# Side-chain requirements of a minibinder against a lipocalin-like domain

The surface that the binder covers is a stretch of β-sheet and adjoining loops on the target, a lipocalin-like domain-containing protein from Bacteroidota. Aromatic and aliphatic side chains lie exposed there among glutamates, lysines and neutral polar residues. The binder, a 79-residue miniprotein, meets them mainly with its second and third helices. All structures and binding effects described here are computed, and only experiments could confirm them.

Target sequence: MEVYQNLLEGIQGKWNCTKAINQYSDQSLNIEFSLLISENLISRSGQGDQYWPSISNFELVGSIKDGYFYREDGCFLQVKSLTENQMVIELSHKSSEGQLIINNFTFTRDRE

Starting binder sequence: MNIDLTFESNAELKSDEGFDRFVLAHKALQYAIASGEATLSDTVTVTVEHDDDGEDLTGFPMTYDQTLAFIRRVARLRR

In silico complex, binder last:
Amino acid sequence: MEVYQNLLEGIQGKWNCTKAINQYSDQSLNIEFSLLISENLISRSGQGDQYWPSISNFELVGSIKDGYFYREDGCFLQVKSLTENQMVIELSHKSSEGQLIINNFTFTRDRE
Amino acid sequence: MNIDLTFESNAELKSDEGFDRFVLAHKALQYAIASGEATLSDTVTVTVEHDDDGEDLTGFPMTYDQTLAFIRRVARLRR
């Protein structure tokens, strides 16, 4: 099955964040931004530099359709769902106090 | 907590199914830490019974950060 190859193709393009929520506290992050995913690069336009660098490389880890990526700054990402127009990414990072924080970002594809 | 995984060989750990087992164990630890059920000092342990290619992939108890480095190492060896 070529699911993860289709996943890499499916995440390409421009995505507007419509929802950003901490996975366990349900606290909404109040940020407006877009991502441009091109090949192995993710670029951010807008707010949220503490979660998404202005530009970063990523690489696929694993051999399956689960959508695990390692971002060059050490953050672990999972594409939890992907349709033609919606994508959900889970991002894991450590806070300045050493806690592991997981946020879920929901995106809608920007056709233009 | 400690999540124990045993593989018969390095080849098994590097296989699609073996590597997926390890990545899922890391995710389980990640979720347990983020929910407060575990801490960053909790571990995943990988035991490989036969070092069939000399890569020495048997691990000590690995914390969250160490499992991330291990995932990256094994992913590169699988290429």

In the starting design, helix 2 runs from the target's Gly62, across its Tyr68 and Phe76, to its Glu90, Leu100, Ile102 and Tyr24. Helix 3 covers the target's Val61 and Tyr70 and forms salt bridges with its Glu59 and Lys94. Every mutation is in the binder. Each variant is built on and compared with the current lead, the best design up to that point.

## Contacts along both helices

The first variant changes valine 23 to alanine and aspartate 65 to alanine, and it scores far below the starting design. Val23 rests against the target's Tyr68, while Asp65 pairs with the target's Lys94. Alanine would shrink the first contact and abolish the second, and the variant has no reliably predicted binding position. Either loss, or both, could be responsible.

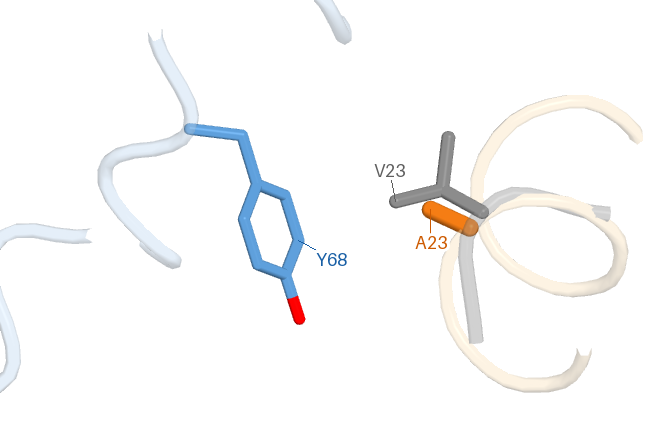
Valine 23 to alanine, overlaid on the earlier design's pose, with the old side chain in gray, the new one in orange and the target's Tyr68 in blue. Only one of the repeated predictions is pictured each time, with dashes for its possible hydrogen bonds; some don't hold up in repeat predictions, and the text doesn't count them.

Changing phenylalanine 19 to tyrosine and serine 35 to arginine is expected to make little difference. Tyr19 still lies against the target's Gly62 and adds a hydrogen bond to its backbone, while Arg35 touches the target's Tyr24 as serine does. The binder's Tyr31 and Arg72 gain hydrogen bonds to the target's Lys80 and Tyr70, respectively. These bonds may merely replace bonds to water, and neither mutation is kept.

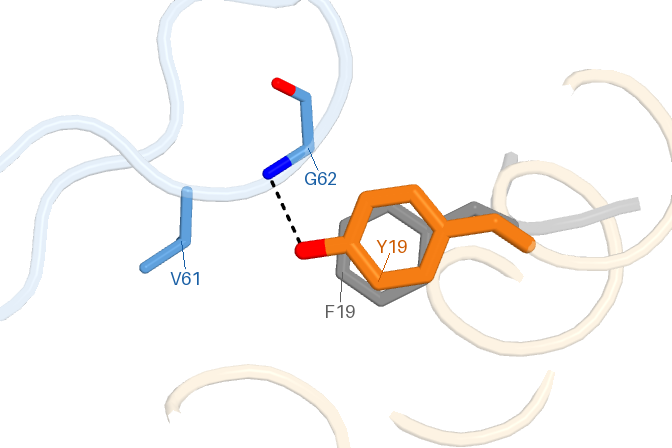
Phenylalanine 19 to tyrosine, beside the target's Val61 and Gly62.

Tyrosine 64 to lysine, together with arginine 78 to proline, is expected to hurt greatly. Tyr64 leans on the target's Leu100, whereas Arg78 only grazes the target's Gly62. The variant cannot be placed on the target with confidence. Lysine brings a charge to a nonpolar contact and proline can disrupt the end of helix 3, so both are plausible causes.

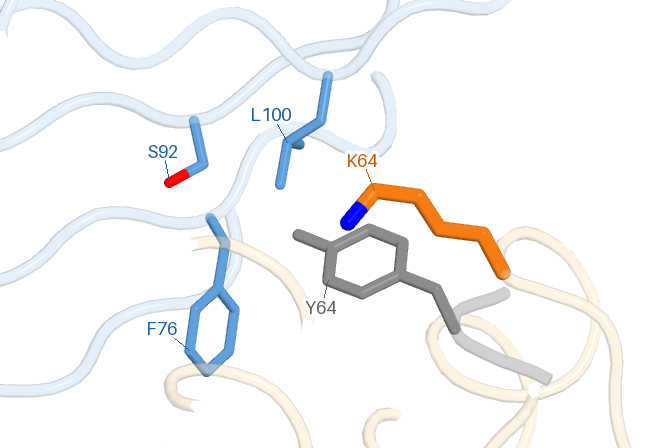
Tyrosine 64 to lysine, with the target's Phe76, Ser92 and Leu100.

On its own, tyrosine 64 to leucine scores about level with the current lead. Leucine preserves the contact with the target's Leu100, suggesting that an aromatic ring is dispensable here. Elsewhere, the binder's Phe19, Asp20 and Leu24 gain contacts, while its Gln30 loses a hydrogen bond to the target's Ser92 and contact with the target's Ile102. Tyrosine is retained.

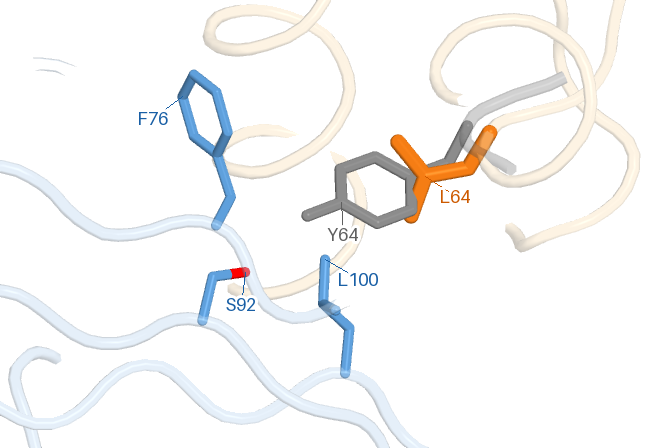
Tyrosine 64 to leucine, near the target's Phe76, Ser92 and Leu100.

## Helix 2 and its neighbours across the sheet

A variant carrying tyrosine 31 to phenylalanine and leucine 40 to alanine scores far below the current lead. Tyr31 lies over the target's Glu90 and Ile102 and hydrogen bonds to that glutamate. Leu40, in a binder loop, touches the target's Lys94 and Gly98. Phenylalanine lacks the hydroxyl and alanine lacks leucine's reach, and either deficit may explain why no dependable complex emerges.

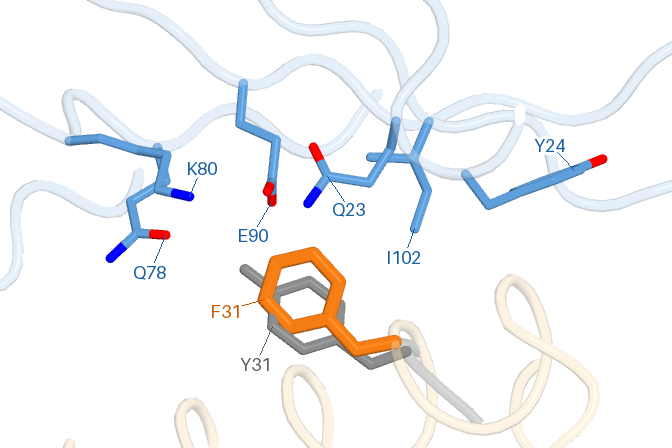
Tyrosine 31 to phenylalanine, among the target's Tyr24, Lys80, Glu90 and Ile102.

Mutating lysine 27 to asparagine and tyrosine 64 to methionine is expected to hurt severely. Lys27 stretches over the target's Tyr68 and Phe76 to bond with its Gln78 and Glu90, a span that asparagine probably cannot cover. The variant's binding arrangement is uncertain. Since leucine can replace Tyr64 against the target's Leu100, suspicion falls more on position 27, although neither mutation is tested alone.

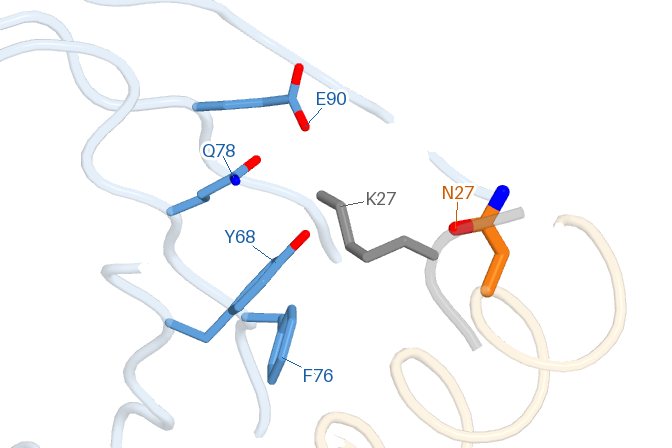
Lysine 27 to asparagine, with the target's Tyr68, Phe76, Gln78 and Glu90.

The single mutation valine 23 to glutamate scores far below the current lead. It puts a carboxylate where valine meets the ring of the target's Tyr68, and the binder no longer settles convincingly on the target. The likely reason is the cost of stripping water from a charge at a largely nonpolar contact.

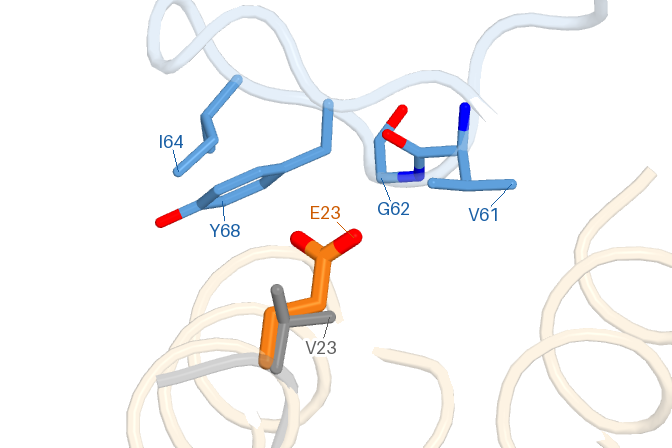
Valine 23 to glutamate, overlaid on the earlier design's pose, near the target's Val61, Gly62, Ile64 and Tyr68.

Alanine 34 to glutamine, paired with isoleucine 71 to phenylalanine, is expected to hurt. Ala34 fits against the target's Tyr24 and Ile102, and Ile71 against the target's Val61. Both replacements are bulkier and may crowd these sites, but the predicted complex is too uncertain to show this.

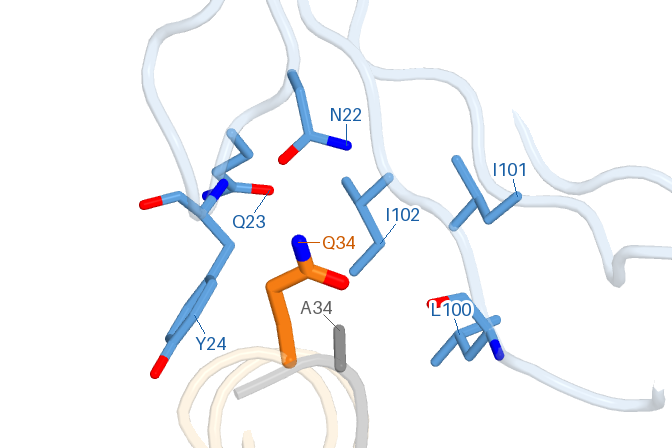
Alanine 34 to glutamine, beside the target's Tyr24, Leu100 and Ile102.

With tyrosine 31 to methionine and leucine 40 to serine, the design scores below the current lead. Methionine cannot reproduce the tyrosine's hydrogen bond to the target's Glu90, and serine offers little surface to the target's Lys94 and Gly98. Both explanations are inferences from the original contacts, since the variant's own cannot be assigned reliably.

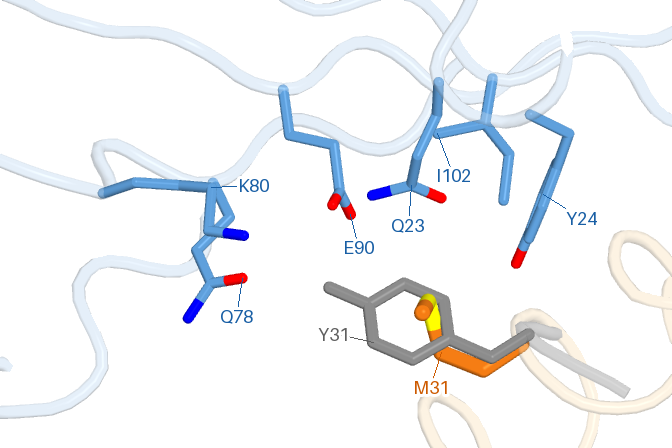
Tyrosine 31 to methionine, with the target's Tyr24, Lys80, Glu90 and Ile102.

A variant carrying glutamine 30 to arginine and isoleucine 71 to methionine scores above the current lead and replaces it. Arg30 keeps glutamine's contacts with the target's Ser92 and Leu100, gives up its Ile102, and reaches its Phe76 and Glu90. The salt bridge to that glutamate passes from the binder's Lys27 to Arg30. Met71 still touches the target's Val61 and now also its Phe76. Both flexible side chains thus add cover over the same ring, and either may supply the gain.

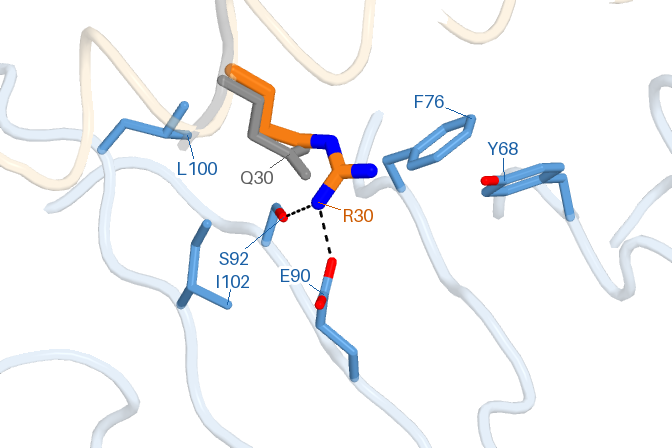
Glutamine 30 to arginine, among the target's Phe76, Glu90, Ser92 and Leu100.

## The target's acidic residues and their surroundings

Changing aspartate 20 to leucine and histidine 26 to leucine is expected to hurt the new lead greatly. Asp20 sits near the like charge of the target's Asp66, and His26 rests on the target's Phe76. Removing a repulsion ought to be favorable, yet the variant finds no trustworthy position on the target. Losing the ring at 26 or exposing a hydrophobic group at 20 may outweigh any relief.

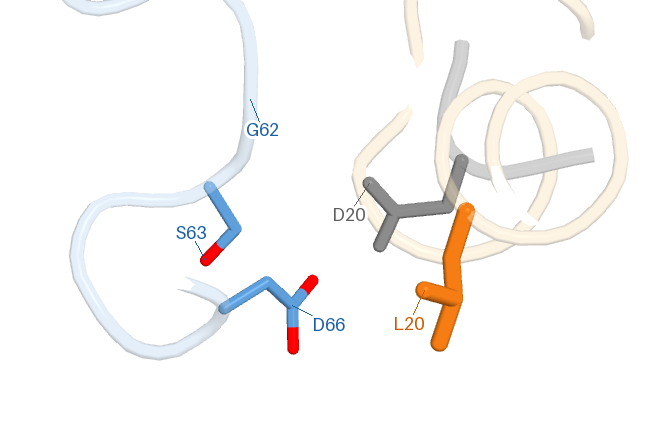
Aspartate 20 to leucine, near the target's Gly62, Ser63 and Asp66.

Leucine 40 to phenylalanine with arginine 72 to phenylalanine scores about the same as the current lead. Phe40 keeps contact with the target's Lys94 and adds its Leu100. Phe72 forfeits a salt bridge to the target's Glu59 and a hydrogen bond to its Tyr70, but lies against that tyrosine and the target's Val61. The binder's His26 also loses touch with the target's Phe76. Added nonpolar contact apparently balances these losses, and neither mutation is carried forward.

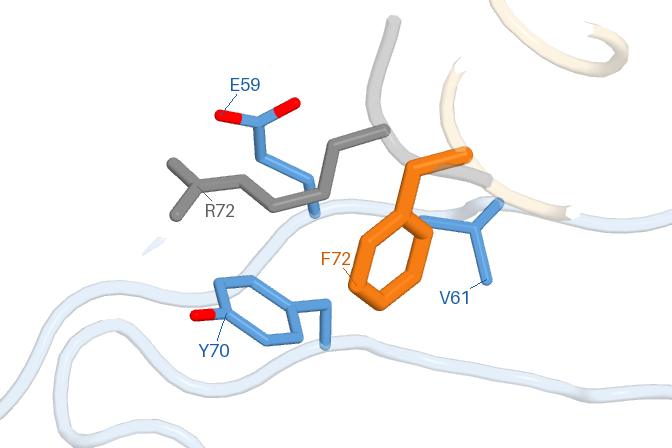
Arginine 72 to phenylalanine, with the target's Glu59, Val61 and Tyr70.

Combining arginine 30 to phenylalanine with arginine 72 to lysine gives a variant that scores far below the current lead. Phenylalanine cannot make Arg30's bonds to the target's Glu90 and Ser92, and the binding mode becomes unclear. Lysine retains the charge that Arg72 presents to the target's Glu59, and the preceding variant manages without that charge, so position 30 is the likelier cause.

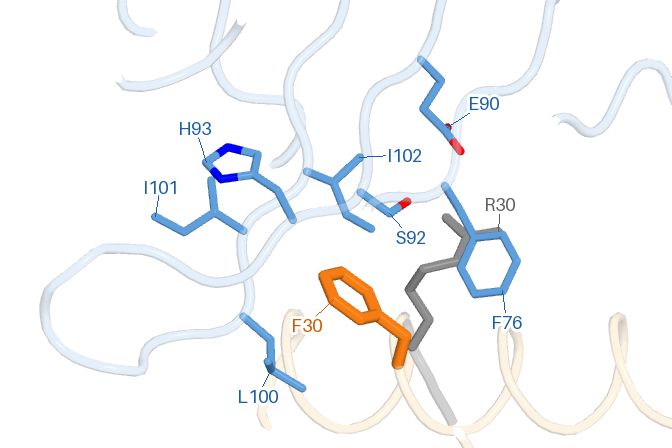
Arginine 30 to phenylalanine, beside the target's Phe76, Glu90, Ser92 and Leu100.

By itself, tyrosine 31 to tryptophan is expected to hurt severely. Tyrosine fits against the target's Ile102 while hydrogen bonding to its Glu90, whereas tryptophan yields no credible placement of the binder. The indole is broader and carries its donor in a different place, which suggests that this site depends on shape and bonding geometry beyond simple aromatic character.

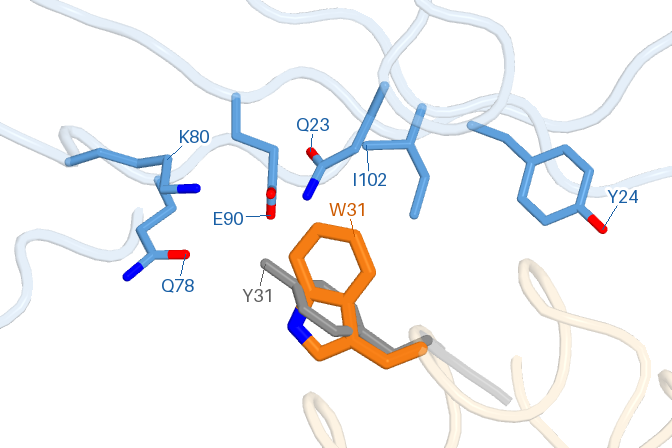
Tyrosine 31 to tryptophan, among the target's Tyr24, Lys80, Glu90 and Ile102.

## The target's aromatic side chains

Valine 23 to methionine, together with histidine 26 to phenylalanine, scores far above the current lead, and both mutations are carried forward. Met23 keeps valine's contact with the target's Tyr68 and extends to its Phe76. Phe26 meets that same phenylalanine with a less polar ring than histidine's, while the binder's Arg30 loses its packing against the target's Ser92. Better hydrophobic burial of the two target rings is a reasonable explanation, although each mutation's share is unknown.

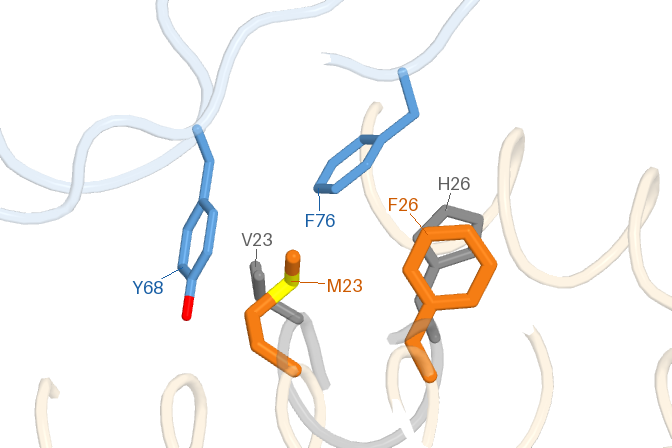
Valine 23 to methionine and histidine 26 to phenylalanine, with the target's Tyr68 and Phe76.

Mutating tyrosine 31 to methionine and alanine 34 to tyrosine is expected to hurt greatly. In the current lead, Tyr31 hydrogen bonds to the target's Lys80 and Glu90 and has a backbone hydrogen bond with its Tyr24. Ala34 nestles against the target's Tyr24 and Ile102. The variant's placement is doubtful, perhaps because it removes a bonding hydroxyl and forces a large ring into space suited to a methyl group.

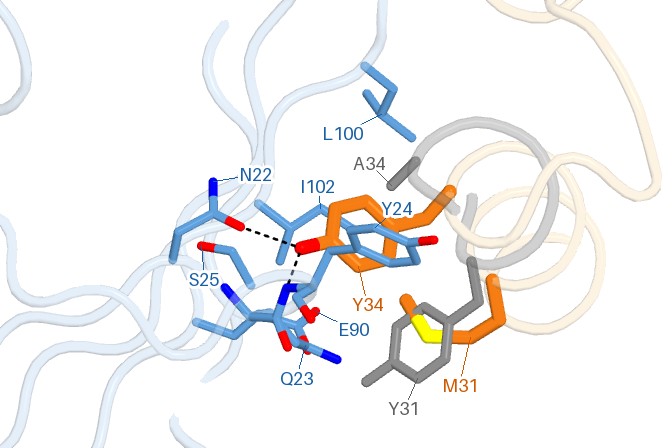
Alanine 34 to tyrosine and tyrosine 31 to methionine, near the target's Tyr24, Glu90, Leu100 and Ile102.

The single mutation lysine 27 to histidine is expected to help, and this variant becomes the current lead. By this stage Lys27 has no persistent partner on the target. Histidine lies against the target's Tyr68 and Phe76 and hydrogen bonds to the former, while the binder's Arg30 gains a hydrogen bond to the target's Gln78. With arginine supplying the salt bridge, a compact polar ring seems to make better use of position 27.

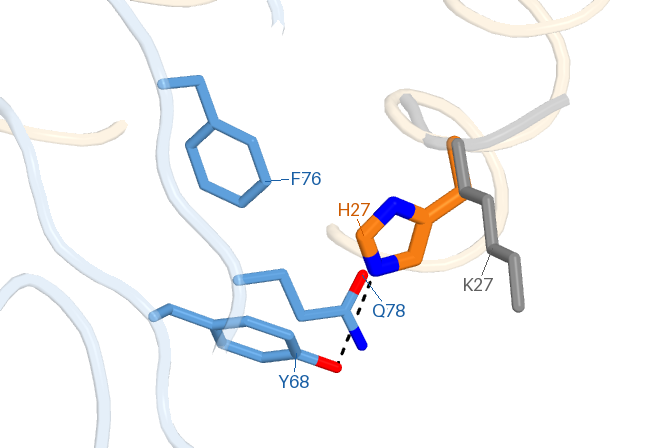
Lysine 27 to histidine, beside the target's Tyr68, Phe76 and Gln78.

With phenylalanine 26 to tyrosine and methionine 71 to phenylalanine, the design scores far below the current lead. Tyr26 still touches the target's Phe76, and Phe71 adds the target's Tyr68 to methionine's contacts with its Val61 and Phe76. The binder's Phe19 loses contact with that valine. These modest changes do not explain so large a drop, though a buried hydroxyl or crowding among the rings is possible.

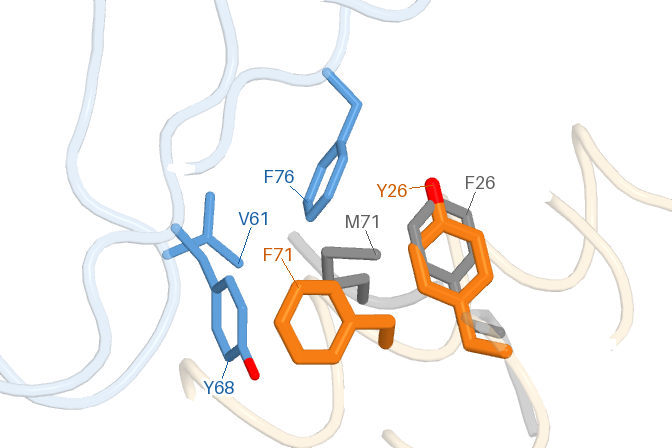
Methionine 71 to phenylalanine and phenylalanine 26 to tyrosine, with the target's Val61, Tyr68 and Phe76.

## The interface as a whole

The best design overall carries valine 23 to methionine, histidine 26 to phenylalanine, lysine 27 to histidine, glutamine 30 to arginine and isoleucine 71 to methionine. It scores far above the starting design, and its interface is predicted with confidence.

Final binder sequence: MNIDLTFESNAELKSDEGFDRFMLAFHALRYAIASGEATLSDTVTVTVEHDDDGEDLTGFPMTYDQTLAFMRRVARLRR

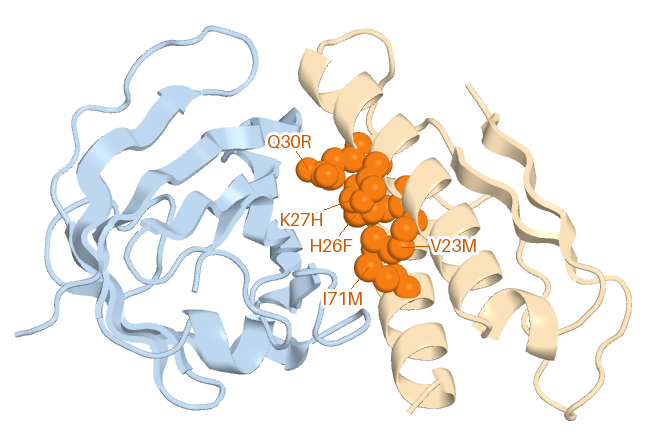
The whole final complex, with the target in pale blue, the binder in pale orange and the side chains that differ from the start as orange spheres.

The predictions favor a binder that closely covers the target's Tyr68 and Phe76. Flexible nonpolar methionines at binder positions 23 and 71, phenylalanine at 26 and a hydrogen-bonding histidine at 27 provide that cover. Beside them, the predictions favor arginine at 30, which reaches the target's Gln78, Glu90 and Ser92, along with tyrosine at 31 and a small residue at 34. Among the adopted mutations, only the histidine's benefit is isolated, since the others arrive in pairs.

Binder positions 19, 35, 40, 64 and 72 appear more permissive, each accepting a replacement that preserves some contact, and extra hydrogen bonds do not necessarily improve predicted binding. The clearest things to avoid are glutamate at 23 and tryptophan at 31. Paired mutations argue more tentatively against removing the hydroxyl at 31, enlarging 34, shrinking 40, or placing leucine or tyrosine at 26 and phenylalanine at 30 or 71.